# Designing a minibinder for a carboxymuconolactone decarboxylase family protein

The target is a carboxymuconolactone decarboxylase family protein from Actinomycetes.

Target sequence: MTENNSRIQLRSVMPETSRAQYAVTDTIIARATELGIPRAVLELAFVRVSQVNRCAYCTDVHSRLATKFYTEAGESAEDITRKFALAPGWREAAGVYTDLERAGLDIAEAVTSVEHGALPDEDYDRLRAQLGDDVLTVFLMGCINMNVFNRIHLFSHTVVGQP

Starting binder sequence: EEKVYAAVYKDNNGEVVVNLYSEDFTVDDMDFDDFLNEDPDVADFFESVKDGSSLTVYLDASGFTDEEVEQLVAQIKKVYPDADIKLVYA

Backbone model:
Amino acid sequence: MTENNSRIQLRSVMPETSRAQYAVTDTIIARATELGIPRAVLELAFVRVSQVNRCAYCTDVHSRLATKFYTEAGESAEDITRKFALAPGWREAAGVYTDLERAGLDIAEAVTSVEHGALPDEDYDRLRAQLGDDVLTVFLMGCINMNVFNRIHLFSHTVVGQP
Amino acid sequence: EEKVYAAVYKDNNGEVVVNLYSEDFTVDDMDFDDFLNEDPDVADFFESVKDGSSLTVYLDASGFTDEEVEQLVAQIKKVYPDADIKLVYA
């Protein structure tokens, strides 16, 4: 039984806005696919965004989705579990993440904790040189978009999904 | 050419909800079953839009298991075989 929730269900009360937000998500994912960005890596970054914002709903949704894509890519269940468990400490987790995964985690934290600045120029330039403009843009826009949905669910008190 | 959109998602009460609209017409906040069974409001909507209008369905899969998503897609395609169904995890 779904828990009774007295909060405004933001997705329901402005349906045209919600549709537009879904379209934004679709275009970002489509661009990521065009560029060959592994979906699992992008979803890992979204898990990190959701962890930082303490959005249980989005952490649950996107960790399940990342697990699906990592499994399809041939990652073991043990390695997948470690990627999520160690994500808050990724800088200290040598040998757990690829260079692309580390870049995504770095961007996820920077986008989400903007009160610390939007990356020092040195770090921005390093990520840009590593990824190129197009890939960096997708990670930035994807993480910005994930922040939007985190806040929608947090303010709506969206209940963690039941199968 | 007229574009028709549906957003399909699970609300916070666990109900599958559909928002259906075009540039000129809207049917909001219907149950998924009413959307599939062409409830009178849905039928009136489709009578009002131009023949040959394209339907895009944004299915917010975040509230569903993979199995549920497969079922929802199949159900939508059975009623709306030409719909462009886009899976979104919001």

Every structure and outcome here is a computer prediction, unconfirmed by experiment.

## Trial 1: N19V+S62E

Problem: What would you expect from applying N19V+S62E to the parent sequence, the best binder so far?

Solution: Expect much weaker predicted binding, so the parent stays. Binder N19, on strand 2, rests against target P15, while loop residue S62 hydrogen-bonds to target Y57 and touches V61. The longer, charged glutamate may not fit there, but the variant has no reliable modelled pose, and either mutation could be responsible.

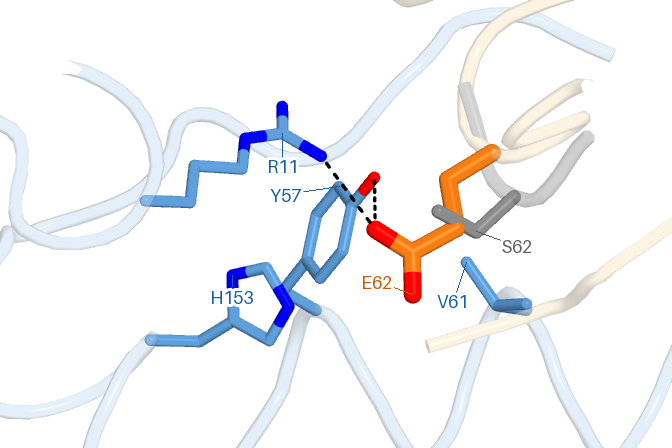
S62E with target R11, Y57, V61 and H153, showing the old side chain in gray, the new in orange and target residues in blue. Dashes in these pictures mark polar contacts in a single prediction; a bond that most other predictions lack is treated as absent in the text.

## Trial 2: K10Y+V88F

Problem: Does K10Y+V88F make this a better binder?

Solution: No, it is predicted to be far worse and is dropped. On strand 1, binder K10 hydrogen-bonds through its backbone to target R11. On strand 5, V88 sits against target Y22 and T25, where phenylalanine could be too bulky. The variant cannot be placed with confidence, so this remains a guess.

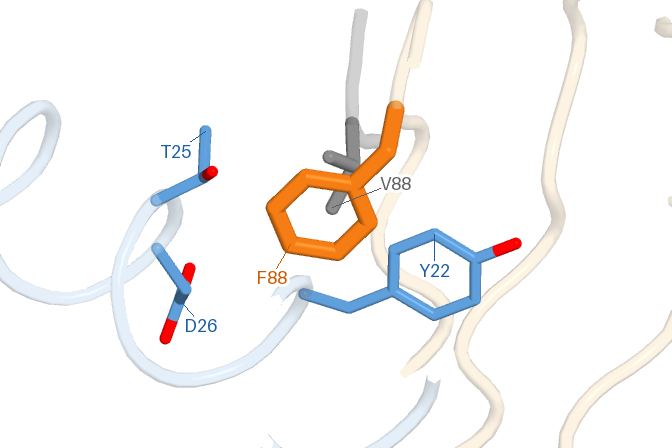
V88F with target Y22, T25 and D26.

## Trial 3: G14Q+Y58W

Problem: Suppose G14Q+Y58W were present. Would the binder become poorer?

Solution: Yes, much poorer in the prediction, and the parent is kept. Binder G14, on strand 2, has no lasting target contact, whereas Y58 on strand 4 lies across target R19, Y22, A23 and D26. No dependable pose emerges. Tryptophan might crowd that helix, or losing glycine might strain the binder's fold.

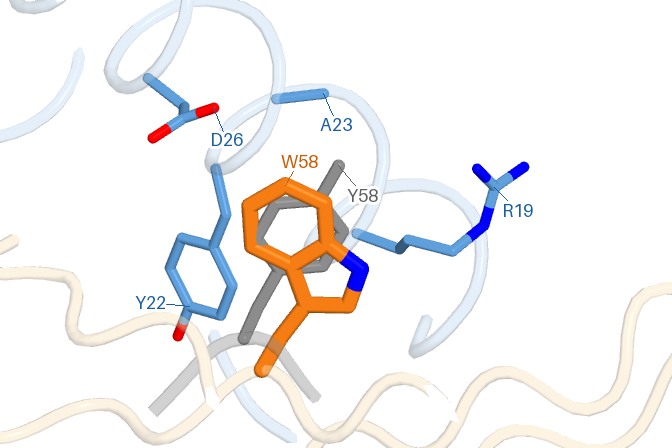
Y58W with target R19, Y22, A23 and D26.

## Trial 4: N12L+D60F

Problem: Can you tell how binding shifts, if at all, with N12L+D60F?

Solution: Predicted binding shifts sharply downward, so neither mutation is kept. Binder loop residue N12 hydrogen-bonds to the backbone of target H157 and V159. D60, on strand 4, forms a salt bridge with target R11 and a hydrogen bond with Y22. Hydrophobic side chains cannot supply these bonds, which may explain why the variant finds no convincing pose.

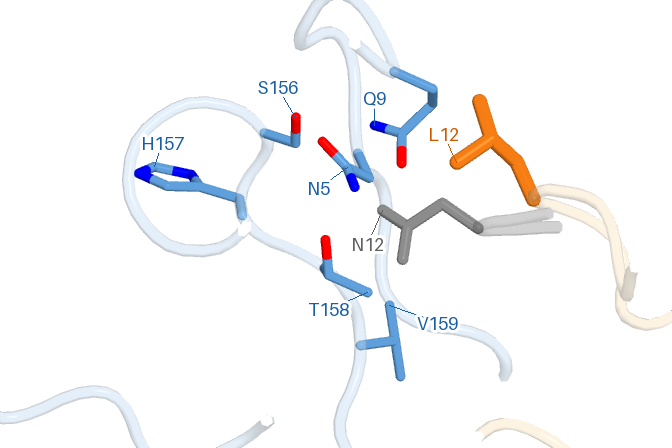
N12L with target N5, Q9, S156, H157, T158 and V159.

## Trial 5: D29G+A90V

Problem: Following D29G+A90V, how does the binder compare with the parent sequence?

Solution: It is predicted to bind better and becomes the new parent. At the binder's C-terminus, V90 keeps alanine's contacts with target Y22 and F149 and its backbone hydrogen bond to H153, while also reaching T25. Valine plausibly fills this largely nonpolar patch more fully. Binder loop residue 29 gives up only a glancing touch with target S12, and binder D28 now meets target P15. The two mutations' contributions cannot be separated.

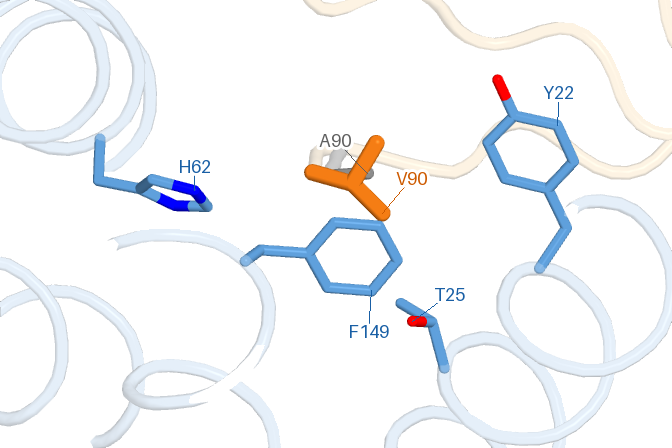
A90V with target Y22, T25, H62 and F149.

## Trial 6: N19D+P40E

Problem: Is N19D+P40E harmful or helpful?

Solution: Neither, apparently: predicted binding is about the same, and the parent stands. Binder D19 touches target P15 as asparagine does, and its new charge finds no partner. Position 40, in binder helix 2, has no regular target contact before or after. Binder Y21 loses its contacts with target P15, with little net effect.

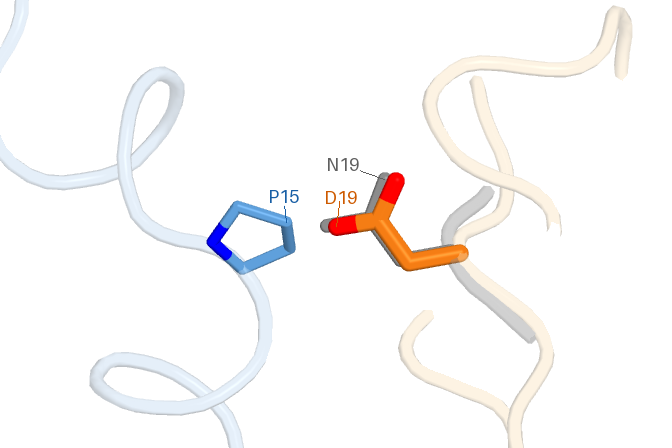
N19D with target P15.

## Trial 7: D28I+D60G

Problem: What would you expect if the binder carried D28I+D60G?

Solution: Expect far weaker predicted binding, leaving the parent in place. Binder loop residue D28 leans on target P15. Glycine at binder position 60 removes the carboxylate that pairs with target R11 and Y22, and the pose becomes uncertain. Both replacements of D60 fare badly, suggesting that its charge matters, though each comes with a second mutation.

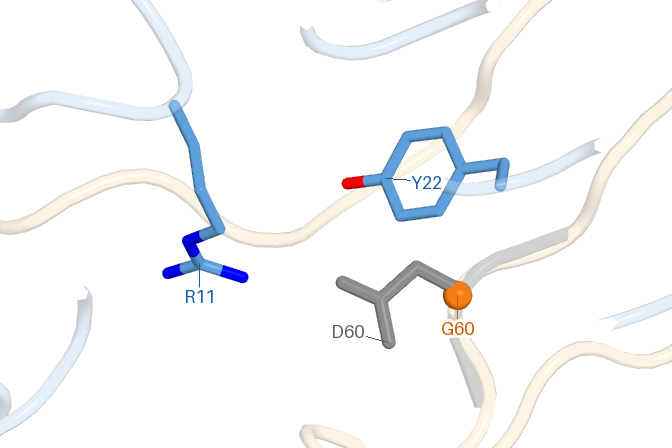
D60G laid onto the parent's pose, with target R11 and Y22.

## Trial 8: Y21D+D24V

Problem: Does Y21D+D24V improve the binder?

Solution: Yes, the prediction improves, and both mutations join the parent sequence. On strand 3, binder D24 has no stable target contact, but V24 settles against target S12 and P15, a natural partner for a small hydrophobic group. In the binder's loop, D21 gives up tyrosine's packing against target P15, E16 and R19. It makes a backbone hydrogen bond to R19 but sits near the like-charged E16. Valine looks the likelier contributor, although it is not tested alone.

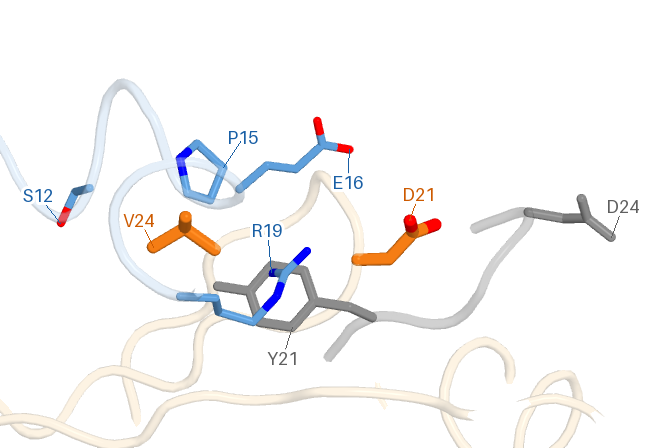
Y21D+D24V with target S12, P15, E16 and R19.

## Trial 9: A7Y+V24Y

Problem: Suppose the binder had A7Y+V24Y. Would it bind more poorly?

Solution: Yes, far more poorly by prediction, so the pair is discarded. On strand 1, binder A7 touches target Y22, and Y7 spreads onto P15, S18 and R19 as well. Yet binder Y24 loses valine's hold on target S12 and P15, and binder N12 leaves target Q9. The large rings may be pushing the surfaces out of alignment.

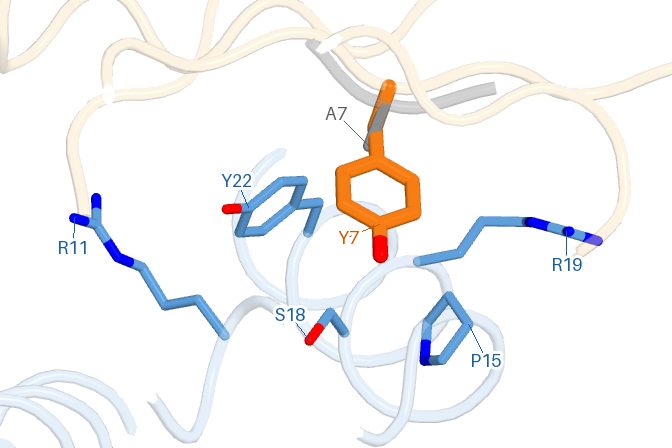
A7Y with target R11, P15, S18, R19 and Y22.

## Trial 10: A6V+S62L

Problem: Which way does binding move, if at all, with A6V+S62L?

Solution: It moves steeply downward in the prediction, and the parent is retained. Binder A6, on strand 1, only grazes target R19, while S62 nestles against target Y57 and V61. The variant has no trustworthy pose. Charged and hydrophobic replacements of S62 have now both accompanied large losses, hinting at limited room, though neither is isolated.

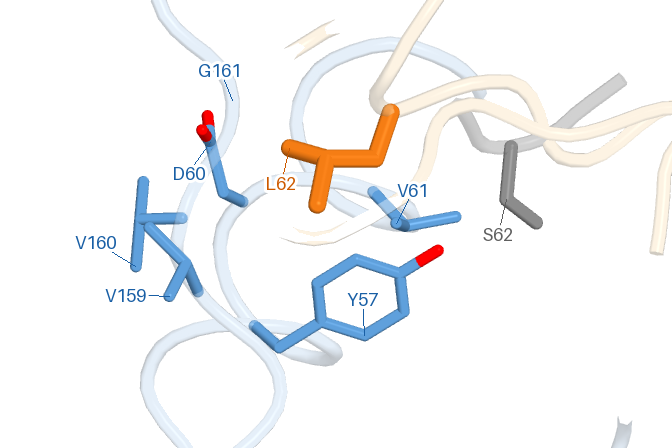
S62L with target Y57, D60, V61, V159, V160 and G161.

## Trial 11: V24T+Y58H

Problem: After V24T+Y58H, how does the binder measure up to the parent sequence?

Solution: It is predicted to bind worse and is set aside. Binder T24 gains a hydrogen bond to the backbone of target S12 but loses P15. Binder H58 keeps tyrosine's contacts with target Y22, A23 and D26 and adds a hydrogen bond to D26. The new bonds may not repay the lost nonpolar surface, since polar groups must shed water to form them.

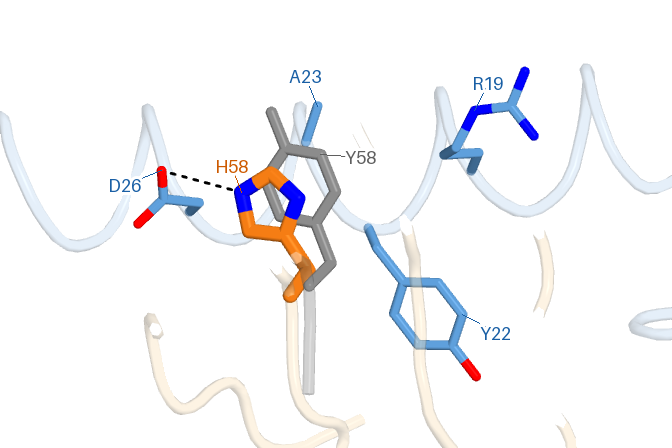
Y58H with target R19, Y22, A23 and D26.

## Trial 12: Y5F+N19E

Problem: Does Y5F+N19E hurt or help?

Solution: It apparently hurts predicted binding, so the parent stays. On strand 1, binder Y5 makes a backbone hydrogen bond to target R19, which F5 hardly reaches. Binder E19 trades asparagine's hydrogen bonds to target P15 and R19 for a salt bridge with R19. Binder K10 also loses its bond to target R11, and binder N12 leaves target Q9. These losses may outweigh the new charge pair.

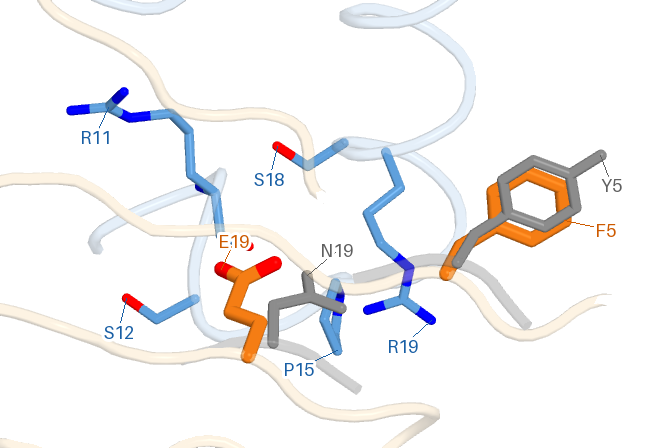
Y5F+N19E with target R11, S12, P15, S18 and R19.

## Trial 13: D11E+Y89G

Problem: What would you expect of D11E+Y89G?

Solution: Expect a large fall in predicted binding, with neither mutation carried forward. Binder D11, on strand 1, touches target Q9, and Y89, near the C-terminus, covers target V61 and L65. Glycine cannot cover those hydrophobic side chains and may loosen the binder's tail. With no credible pose, a role for E11 cannot be excluded.

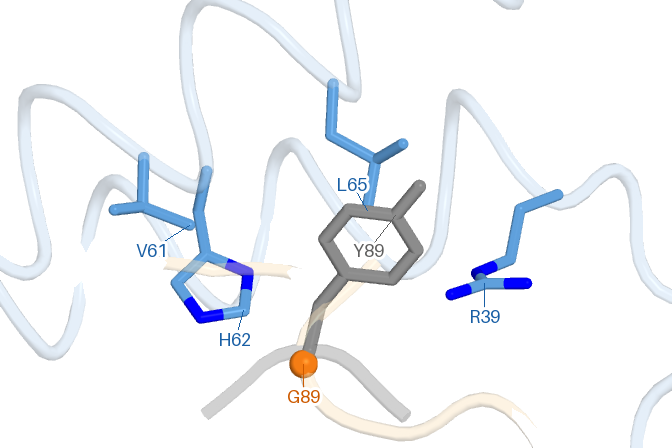
Y89G laid onto the parent's pose, with target R39, V61, H62 and L65.

## Trial 14: D11T+N12Y

Problem: Does D11T+N12Y give a better binder?

Solution: No, the model rates it worse, and the parent remains. Binder T11 loses aspartate's contact with target Q9. Binder Y12 still touches target N5 and Q9 and hydrogen-bonds to the N5 backbone, but position 12 loses its bonds to Q9 and R11. Tyrosine seems a poor substitute for the compact amide here.

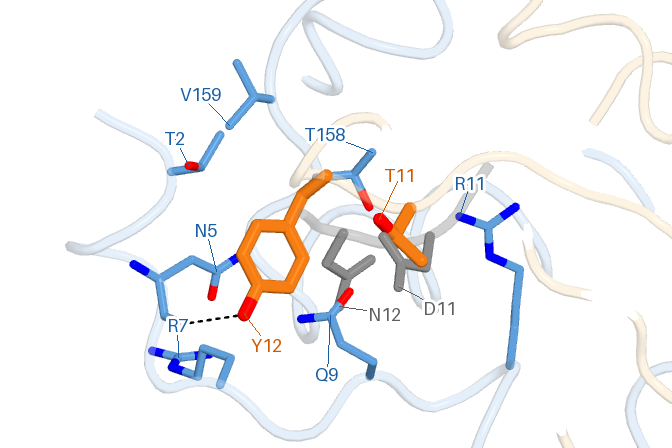
D11T+N12Y with target T2, N5, R7, Q9, R11, T158 and V159.

## Trial 15: N19D+S53D

Problem: Suppose N19D+S53D were introduced. Would the binder be poorer for it?

Solution: No, it is predicted to be better and becomes the parent sequence. Binder D19 exchanges asparagine's hydrogen bonds for a salt bridge with target R19, and binder N12 gains contacts with target R7 and S156. Binder loop position 53 makes no lasting target contact either way. N19D forms no such bridge in trial 6, on an earlier parent, so its value may depend on its surroundings. An indirect effect of S53D is also possible.

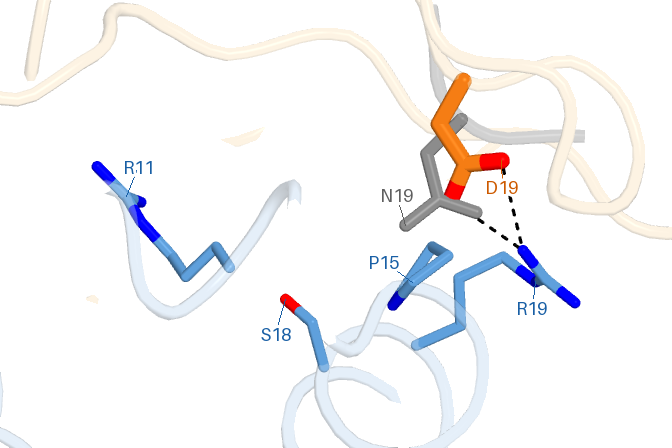
N19D with target R11, P15, S18 and R19.

## Trial 16: Y9F+N13D

Problem: Can you say how binding changes, if at all, with Y9F+N13D?

Solution: Predicted binding declines, and the parent is kept. On strand 1, binder F9 touches target R11, S12 and Y22 but loses tyrosine's hydrogen bond to the S12 backbone. Binder loop residue 13 goes from brushing the target to hydrogen-bonding with Q9. Meanwhile, binder N12 loses its bonds to target R7, I8 and V159, a disruption that may outweigh the gains.

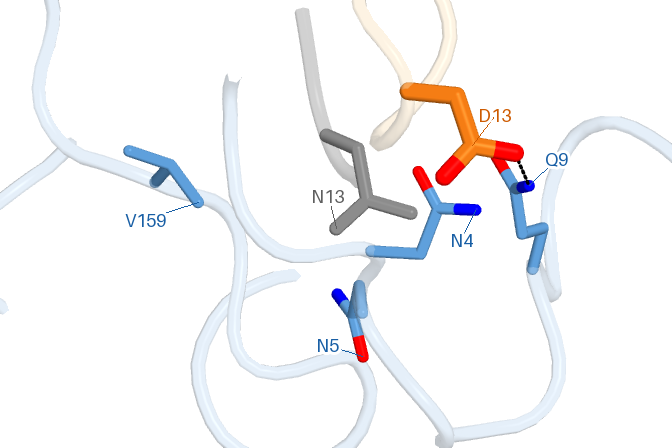
N13D with target N4, N5, Q9 and V159.

## Trial 17: A7G+V24G

Problem: With A7G+V24G, how does the binder compare with the parent sequence?

Solution: It is predicted to bind far worse and is dropped. Binder A7 fits against target R19 and Y22, and V24 against target S12 and P15, but neither glycine keeps a steady contact. Removing these side chains probably leaves gaps and may also destabilize the binder's strands.

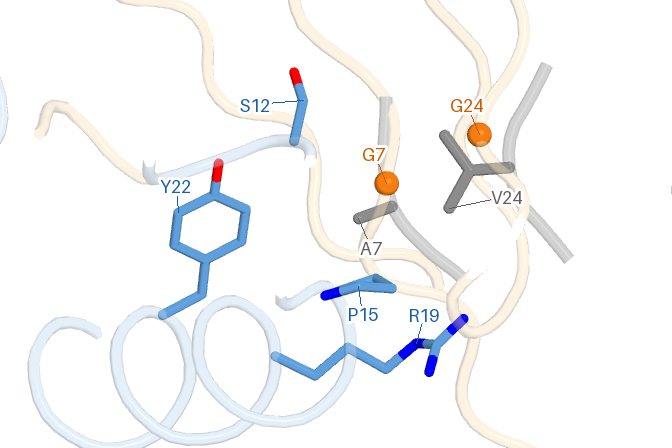
A7G+V24G with target S12, P15, R19 and Y22.

## Trial 18: N12M+S22W

Problem: Is N12M+S22W helpful or harmful?

Solution: Apparently very harmful to predicted binding, so the parent stands. Binder N12 hydrogen-bonds through its side chain or backbone to target R7, I8, Q9, S156 and V159, whereas M12 merely rests on N5 and Q9. Binder loop residue S22 touches target P15 and hydrogen-bonds to R19, and W22 does neither. Both losses plausibly contribute.

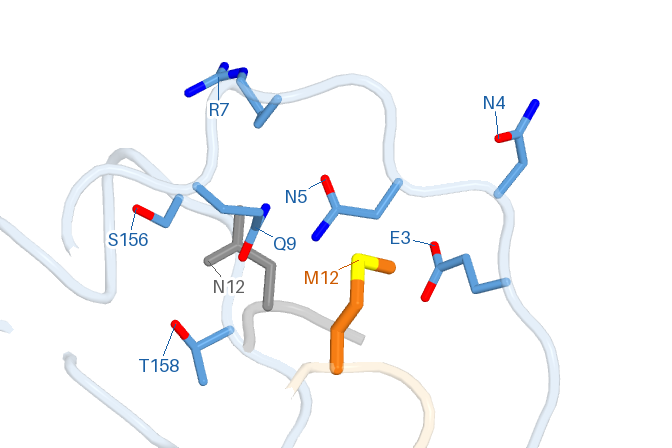
N12M with target E3, N4, N5, R7, Q9, S156 and T158.

## The final design

The best design comes from trial 15. It carries N19D+Y21D+D24V+D29G+S53D+A90V, has a confidently modelled interface, and is predicted to bind far better than the start.

Final sequence: EEKVYAAVYKDNNGEVVVDLDSEVFTVDGMDFDDFLNEDPDVADFFESVKDGDSLTVYLDASGFTDEEVEQLVAQIKKVYPDADIKLVYV

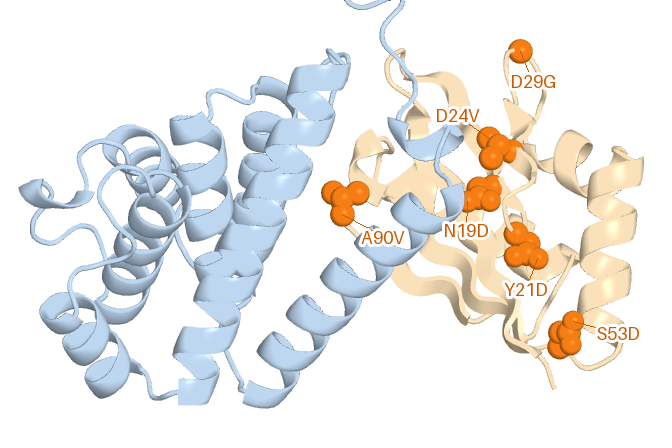
The final complex, with the target pale blue, the binder pale orange and side chains that differ from the start as orange spheres.

## What this target wants from a binder

Because mutations come in pairs, these preferences are inferences. The predictions favor small nonpolar side chains against the target's helices: binder A7 on target R19 and Y22, V24 on S12 and P15, and V88 and V90 on Y22 and T25, with V90 also reaching F149. They favor keeping binder Y9 against target R11 and S12, Y58 against Y22 and A23, and Y89 against L65.

Among polar residues, they favor binder N12, which hydrogen-bonds to two target loops, and the small serines at binder positions 22 and 62. Complementary charges complete the modelled interface: binder D19 with target R19, D60 with R11, D66 with K68, and K86 with D26.

The predictions argue against bulky replacements at binder positions 7, 12, 22, 24, 58, 62 and 88, and against glycine at 7, 24, 60 and 89. They also disfavor gaining one polar bond at the cost of established packing or the hydrogen bonds around binder N12.